Engineer: Which surface does the binder cover? The target is a DUF6950 family protein from Sphingomonadales, possibly a single domain of it, and the binder is a 67-residue minibinder.

Target: MIARPPTPLEIRVAAAQQLLDAWKGRPFDWKAKSHCARMVAEHLRRMGYTPPLAKAGPFSTEMGALRALRRLGVHKLGDAVDLLGVPRIAPAAALPGDIVELTSASPLGCLTVALSNGRVLGFVDDHEGVAVLEPLQFEAAWRIDPR

Starting binder: NKLGKIREEDAEDAGIKEALKVIRFLRDKTEGDPERLQELFDEIAPKLTPEQVRSLERMMEQLKKEI

Computed backbone of the complex, before any changes:
């Protein structure tokens, strides 16, 4: 057996699997830090990034999150992803570990993490907690190369 | 759900859960040769579920670019 470095794809798949295992089924709860901003931040750290909201101070409510975004000069979570310097891509081109924004009524937007076969991991409006989804409508996506 | 169809079956999880194992197996057996990797994937694909095959086909295209 040969010990070898993982490819970027292997890093992506491992990170997506870890996130799925850690988060699937968690109920939505601002106080317990169980919300999509925290989930995506955890994923970004696993992929080698410093999440943008980590620099904006703590928050424990939707309004606090919106204020934190304004301190960064943006108004929704997807705009904060742009601050990483990662490119936007077509949602259909997403690889495991990429970030995908779904259409949502939330002023924060709905960020998810791509899994496989067009599926994403995210918090859903009509369902308590984190679920695996086949999305109906996309807003945006970002290529998150591991680093 | 208006965001999309919620997937509650382990088959969805198995699409990503097993992918890493298959990728590692293919790399080990082929020593990273893209043509051998594709040939071995094609040989084992009939033994995989359609879901697993769909997942891995796209990943194989990406993997070949990276090795």
């Amino acid at each position: 057996m040969i010990a070898r470095p993982p490819t970027p794809l292997e890093i992506r798949v491992a990170a997506a699997q870890q996130l799925l295992d850690a988060w699937k089924g968690r109920p939505f709860d601002w106080k317990a830090k169980s919300h999509c901003a925290r989930m995506v931040a955890e994923h970004l750290r696993r992929m080698g990034y410093t999440p943008p909201l980590a620099k904006a101070g703590p928050f424990s409510t939707e309004m606090g999150a919106l204020r934190a975004l304004r301190r960064l000069g943006v108004h929704k979570l997807g705009d904060a992803v742009d601050l990483l310097g990662v490119p936007r891509i077509a949602p259909a081109a997403a690889l495991p570990g990429d970030i995908v924004e779904l259409t949502s009524a939330s002023p924060l937007g709905c960020l998810t993490v791509a899994l496989s076969n067009g599926r994403v991991l995210g918090f859903v409006d009509d369902h308590e907690g984190v679920a695996v989804l086949e999305p109906l409508q996309f807003e945006a996506a970002w290529r998150i190369d591991p680093r | 759900n208006k965001l999309g169809k919620i997937r509650e079956e382990d088959a969805e999880d198995a699409g990503i859960k097993e992918a890493l194992k298959v990728i590692r197996f293919l790399r080990d057996k082929t020593e990273g040769d893209p043509e051998r990797l594709q040939e071995l994937f094609d040989e084992i694909a009939p033994k995989l579920t359609p879901e697993q095959v769909r997942s891995l086909e796209r990943m194989m295209e990406q993997l070949k670019k990276e090795i």

Analyst: It covers the target's N-terminal loop and helix, roughly R4 to K24, and the neighboring strands and loops around L95, L115 to R119 and V132 to L136. The binder's opening stretch pairs with the target's backbone, while its first and third helices cover the rest. All structures and binding outcomes here are computed predictions, not measurements.

Engineer: What does D28->S do to the binder?

Analyst: It performs about the same in silico, so the starting design remains the running best. Binder D28 forms a salt bridge with target R4, while serine finds no lasting partner. That ion pair appears dispensable.

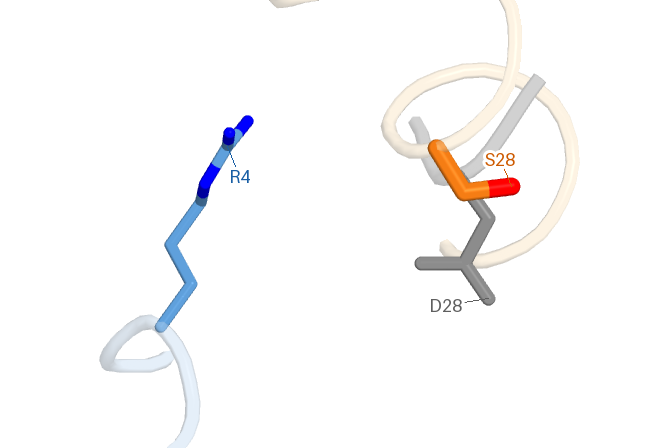
D28->S near target R4, with the old side chain in gray, the new one in orange and target residues in blue. Only one of the repeated predictions is pictured each time, with dashes for its possible hydrogen bonds; the text goes by what most predictions agree on, which may be fewer bonds.

Engineer: And R24->L?

Analyst: It underperforms the start by a wide margin in silico. Binder R24 only grazes target R4 and E10. Leucine settles against E10, but binder I23 and R27 stop resting on that residue, and binder L20 shifts from target A14 to V13. The arginine may help position the helix, though its own sparse contacts don't explain so large a drop.

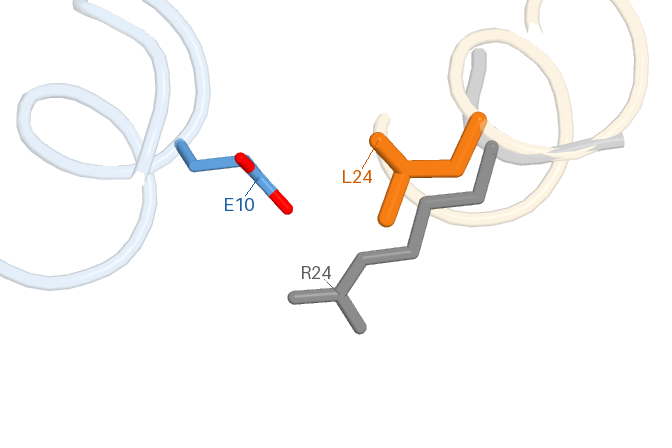
R24->L near target E10, with the old binder laid onto the new pose.

Engineer: How does R7->Y/I23->T/L63->A fare?

Analyst: This design badly underperforms in silico, and its placement is too uncertain to read new contacts. It gives up binder R7's salt bridge to target E134 and shrinks two hydrophobic side chains: I23, against target E10, and L63, against target T7 and L9. Any of the three could be responsible.

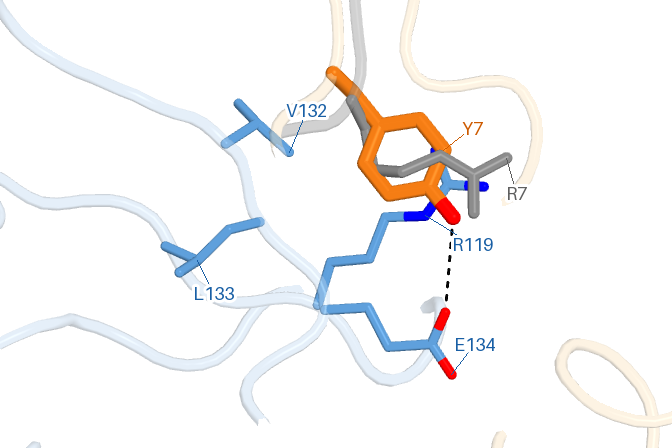
R7->Y with target R119, V132, L133 and E134.

Engineer: What about G4->K/R54->E/E66->D?

Analyst: The trio underperforms the start in silico. Binder K4, in the strand, only brushes target L133. Binder E54 keeps the contact with target N117 and removes a like-charge pairing with R119, while D66 shifts from target P8 and L9 toward T7 and P8. Binder R7 also stops lying against target V132 and E134, so a disturbed strand is one possible cause.

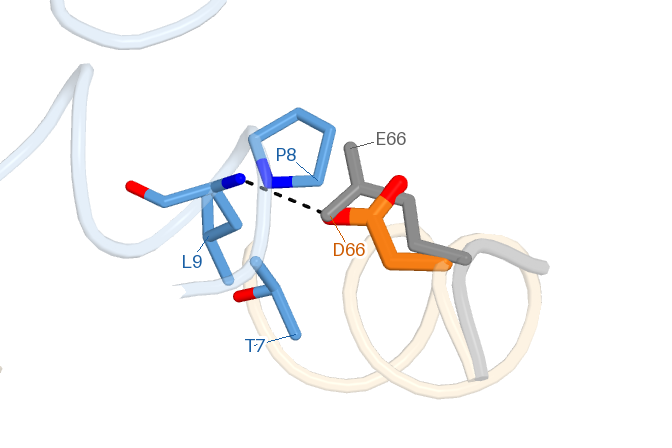
E66->D with target T7, P8 and L9.

Engineer: And K17->N/L20->R/R27->L, all in the first helix?

Analyst: In silico it comes out about level, so the start stays. Binder N17 loses the hydrogen bond to target Q17, and R20 moves onto target V13. Binder L27 still touches target E10 but gives up the salt bridge there and the hydrogen bond to P5's backbone. A new salt bridge from binder D10 to target R119 may compensate.

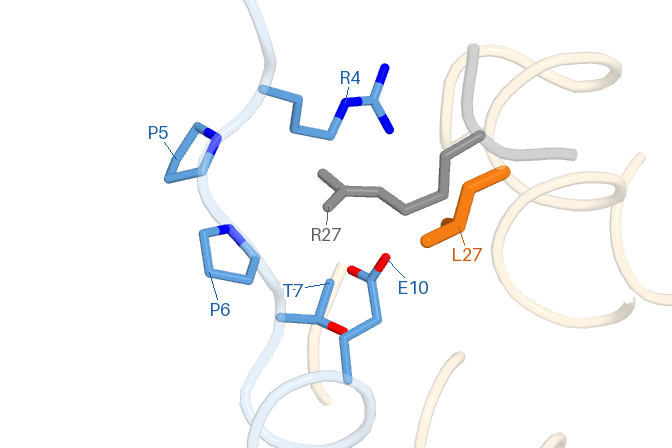
R27->L with target R4, P5, P6, T7 and E10.

Engineer: What happens with G15->N?

Analyst: It outperforms the start in silico and becomes the running best. Binder G15 hardly reaches target S116, and asparagine has no stable partner. The gains lie elsewhere: binder E9 meets target V132, D10 pairs with target K24, and E12 reaches target L20. Replacing a flexible glycine may steady the first helix and seat it better.

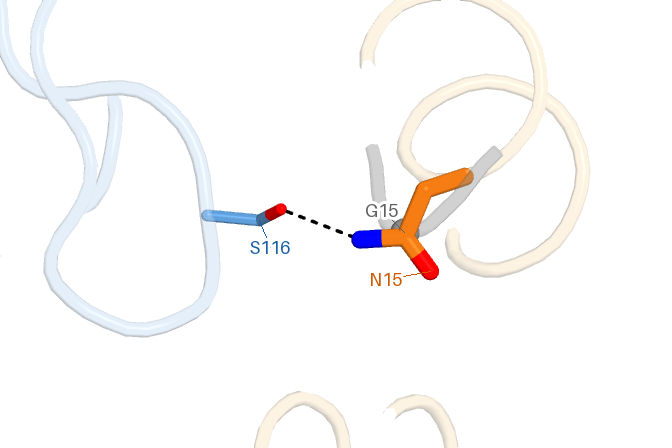
G15->N beside target S116.

Engineer: With N15 in place, what does E9->Y do?

Analyst: It roughly ties the running best in silico and isn't kept. Binder E9 lies against target K24 and V132. Tyrosine leans on target L20 and K24 and hydrogen-bonds to D21, but binder E12 loses target L20 and D13 loses its salt bridge to K24. The exchange seems even.

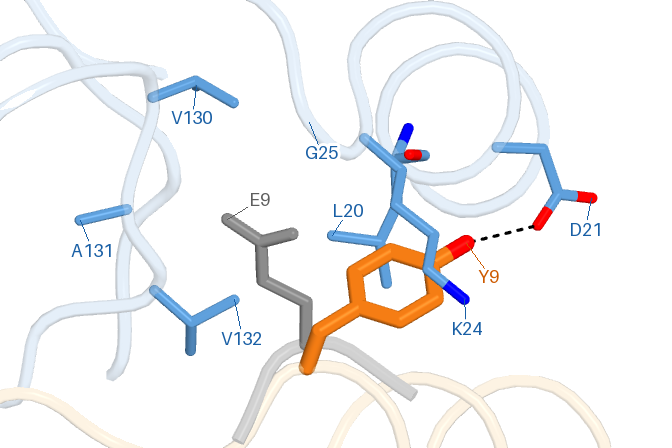
E9->Y with target L20, D21, K24, G25 and V130 to V132.

Engineer: Next is L3->S/G4->N/L63->S.

Analyst: That underperforms severely in silico, with no dependable binding arrangement. Beforehand, binder L3 touches target C110 and V124, G4 skims target L133 to L136, and L63 covers target T7 and L9. Swapping both leucines for small polar residues plausibly weakens both ends of the interface, but the effects can't be separated.

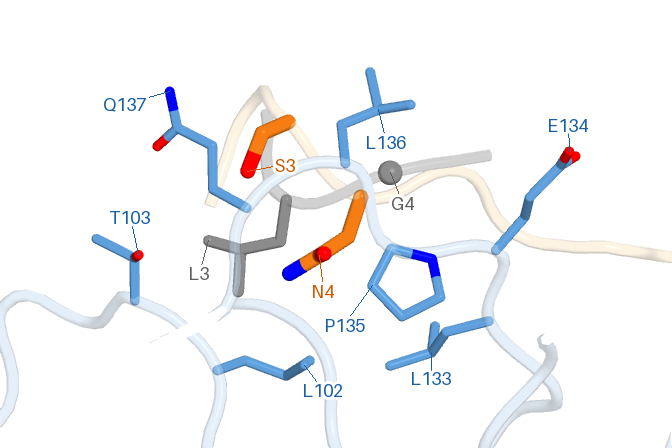
L3->S/G4->N with target L102, T103 and L133 to Q137.

Engineer: And I6->V, in the binder's strand?

Analyst: Performance is essentially unchanged in silico, so I6 stays. Isoleucine rests on target A131, whereas valine only skims A131 to L133. Both are branched residues that suit a strand, which may matter more here than the extra carbon.

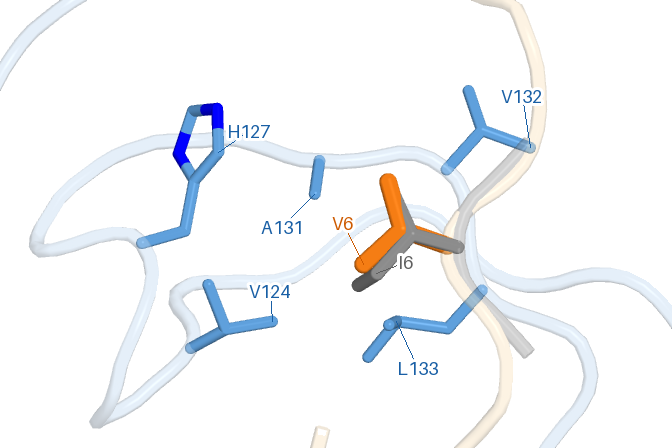
I6->V with target V124, H127 and A131 to L133.

Engineer: How about R7->S/E8->D/I16->L?

Analyst: It outperforms the running best in silico and takes its place, retaining N15. Binder S7 keeps the backbone pairing with target V132, trades the E134 salt bridge for a hydrogen bond, and removes a positive charge beside target R119. Binder L16 adds target A16 to its contacts with Q17 and L115, while position 8 has no regular partner either way. Less repulsion and a snugger fit are both plausible, but neither is isolated.

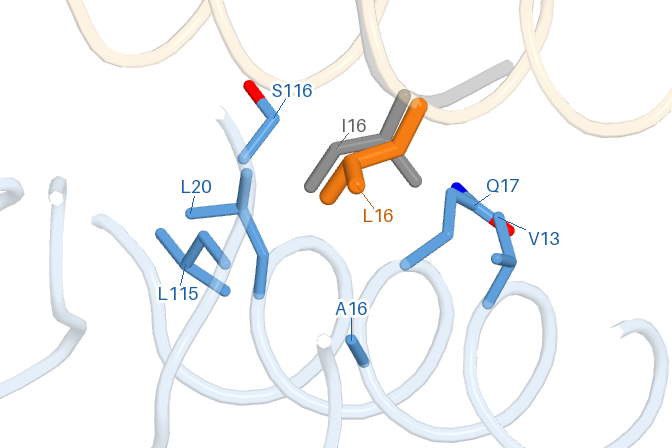
I16->L with target V13, A16, Q17, L20, L115 and S116.

Engineer: From there, N1->M/E12->D/D28->E?

Analyst: The running best outperforms this one in silico. Binder D12 keeps the salt bridge to target R119 but loses glutamate's hydrogen bonds to S116 and its contacts with target L20 and L115. Binder M1 trades target V124 for a backbone hydrogen bond to D126, and E28 lets go of target R4. Since serine at 28 is tolerated, the shorter reach at 12 is a likelier cause, though unproven.

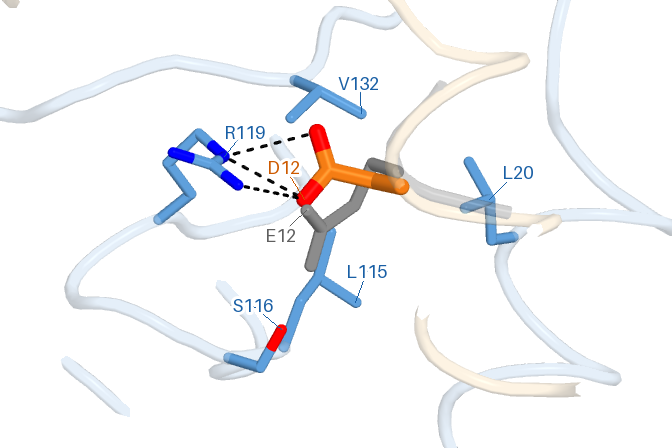
E12->D with target L20, L115, S116, R119 and V132.

Engineer: What does R27->Q/S55->H/R58->W give?

Analyst: A design that underperforms heavily in silico. Binder Q27 loses the links to target E10 and P5. Binder H55 and W58 lean on target S116 and L95, giving up hydrogen bonds involving N117 and A92. An earlier design holds level without R27, so the bulky rings in the third helix may be the greater problem.

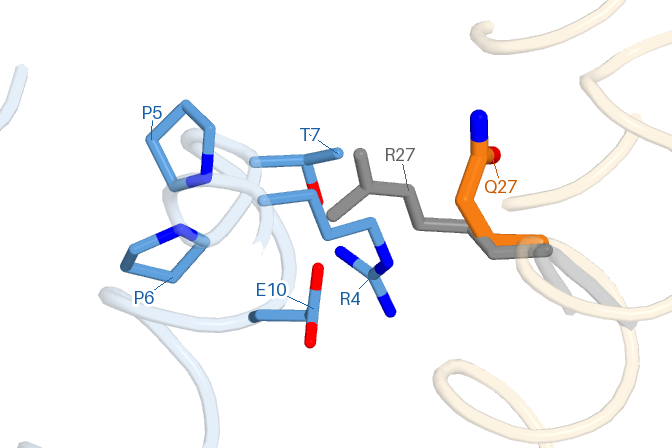
R27->Q with target R4, P5, P6, T7 and E10.

Engineer: And K5->I/L16->F/L63->S?

Analyst: In silico it underperforms drastically, and the binder can't be placed reliably. Isoleucine replaces binder K5 alongside target E134. Phenylalanine might crowd the site that binder L16 fills between target A16, Q17 and L115, and serine offers little to cover target L9. These remain guesses.

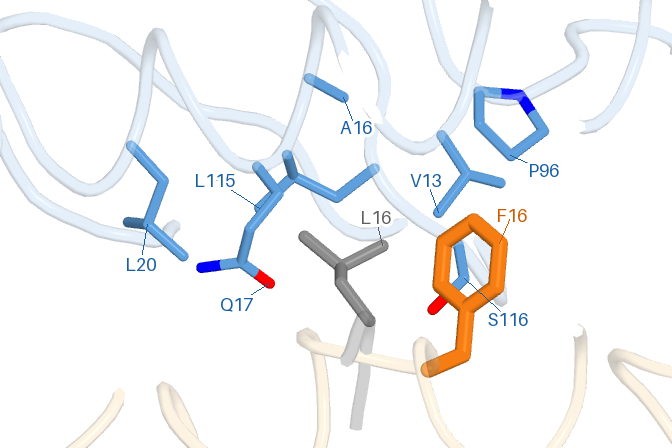
L16->F with target V13, A16, Q17, L20, P96, L115 and S116.

Engineer: What about L16->P alone?

Analyst: It underperforms by a long way in silico. Proline still touches target Q17 and L115 but loses A16, and binder E12 comes away from target L20 and L115. Proline lacks the backbone NH that a helix needs, so it probably distorts this segment as well as filling the site less fully.

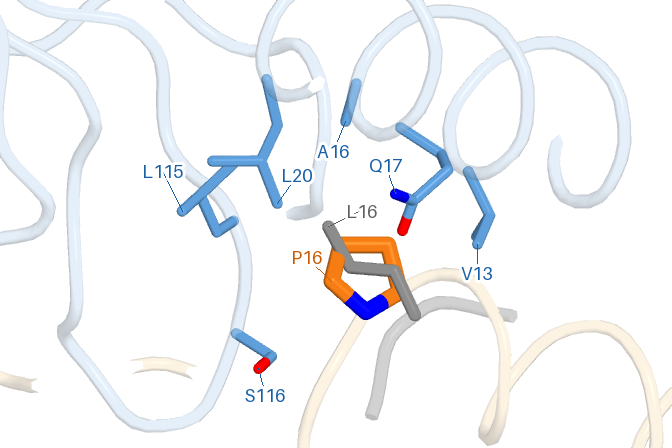
L16->P with target V13, A16, Q17, L20, L115 and S116.

Engineer: And L16->A/A19->V/L63->Q?

Analyst: This design sharply underperforms in silico. Binder A16 retains only target Q17, and position 19 scarcely reaches target V13 before or after. Binder Q63 keeps target L9 but loses T7, while binder E66 releases target P8 and L9's backbone. Losing hydrophobic bulk at 16 and 63 is a reasonable explanation, with each share unknown.

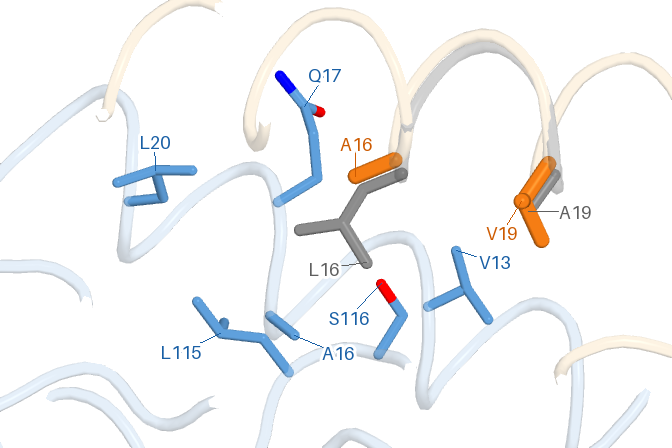
L16->A/A19->V with target V13, A16, Q17, L20, L115 and S116.

Engineer: How does E9->L compare?

Analyst: It is about even with the running best in silico and isn't carried forward. Leucine keeps target K24 and V132 and adds target L20 and V130, while binder M59 loses target P96. As with tyrosine, a more hydrophobic side chain here brings no predicted advantage.

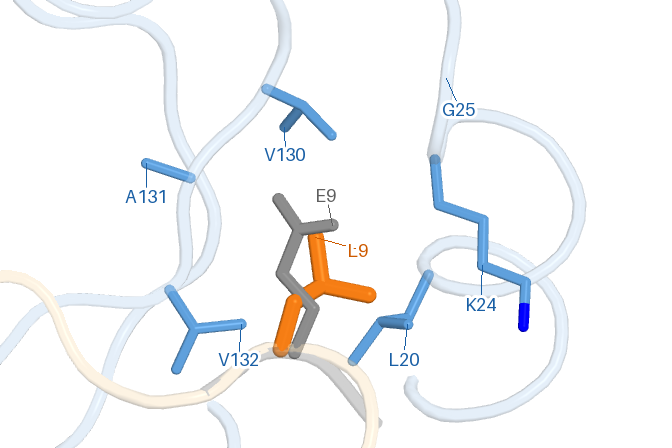
E9->L with target L20, K24, G25 and V130 to V132.

Engineer: What of N1->I/D13->E/I67->Q?

Analyst: In silico there is little difference, and the running best stands. Binder E13 reaches target K24 for a salt bridge but remains near the like-charged target D21, which may offset it. Binder I1 leaves target V124, and position 67 hardly meets target T7 in either form.

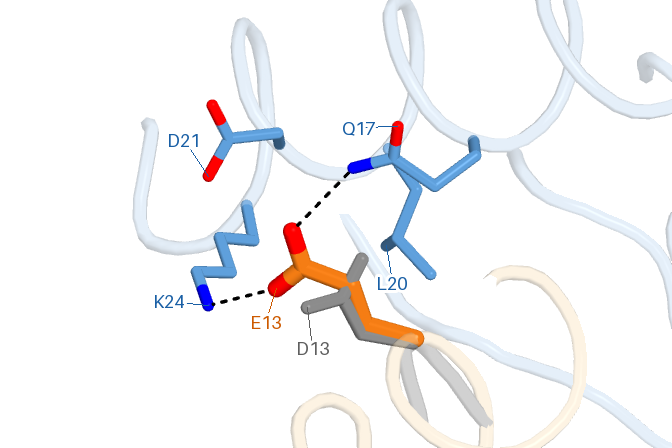
D13->E with target Q17, L20, D21 and K24.

Engineer: And E12->F/I23->E/Q62->Y?

Analyst: It underperforms greatly in silico. Binder F12 touches target L20 and V132 but can't reproduce the R119 salt bridge or the S116 hydrogen bonds. Binder E23 hydrogen-bonds to target T7 but brings charge beside hydrophobic L9 and leaves E10. Binder Y62 adds contacts with target P8 and L9. The losses at 12 and 23 are both credible causes.

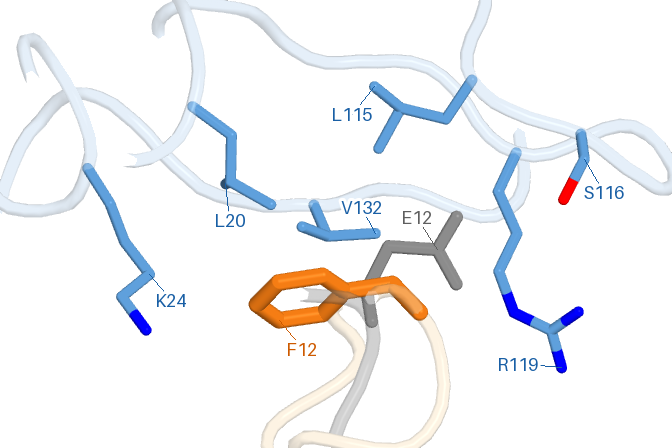
E12->F with target L20, K24, L115, S116, R119 and V132.

Engineer: What does Q62->E do?

Analyst: It performs much like the running best in silico, so Q62 stays. Both side chains rest on target L95, suggesting that their similar shape matters more than their charge.

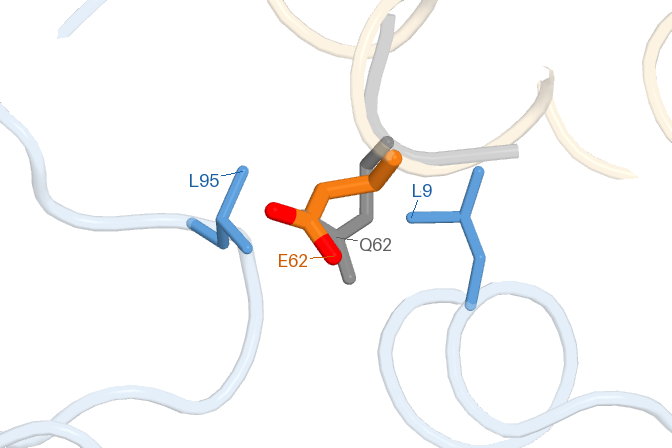
Q62->E with target L9 and L95.

Engineer: Which design is best overall?

Analyst: The one carrying R7->S/E8->D/G15->N/I16->L. It far outperforms the start in silico, and its interface is predicted with confidence.

Final binder: NKLGKISDEDAEDANLKEALKVIRFLRDKTEGDPERLQELFDEIAPKLTPEQVRSLERMMEQLKKEI

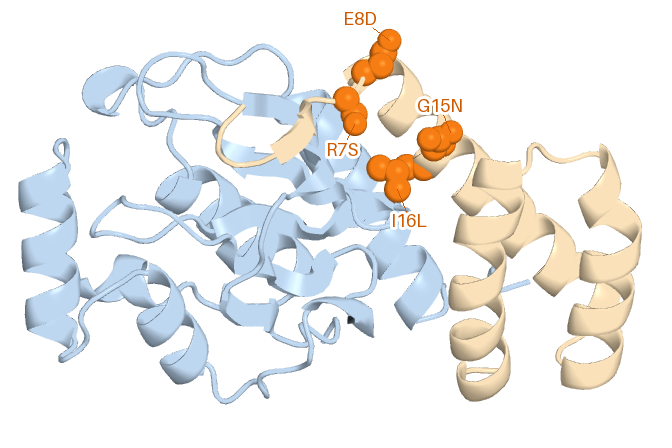
The final complex, with the target in pale blue, the binder in pale orange and side chains that differ from the start as orange spheres.

Engineer: So what does this target want from a binder?

Analyst: The predictions favor backbone pairing from binder L3, K5 and S7 to target L136, E134 and V132, followed by a well-seated first helix with asparagine rather than glycine at 15. On that helix, they favor glutamate at 12, long enough to reach target S116 as well as R119, and leucine at 16, against target A16, Q17 and L115. Hydrophobic I23, M59 and L63 of the binder cover target L9. Every design replacing L63 or E12 underperforms, although always with other mutations present.

Binder positions 6, 9, 28 and 62 tolerate the substitutions tried, and extra contacts alone don't ensure better predicted binding. The predictions argue against proline at 16 and leucine in place of R24. More tentatively, they disfavor alanine or phenylalanine at 16, rings at 55 and 58, and small or polar replacements at 3, 23 and 63.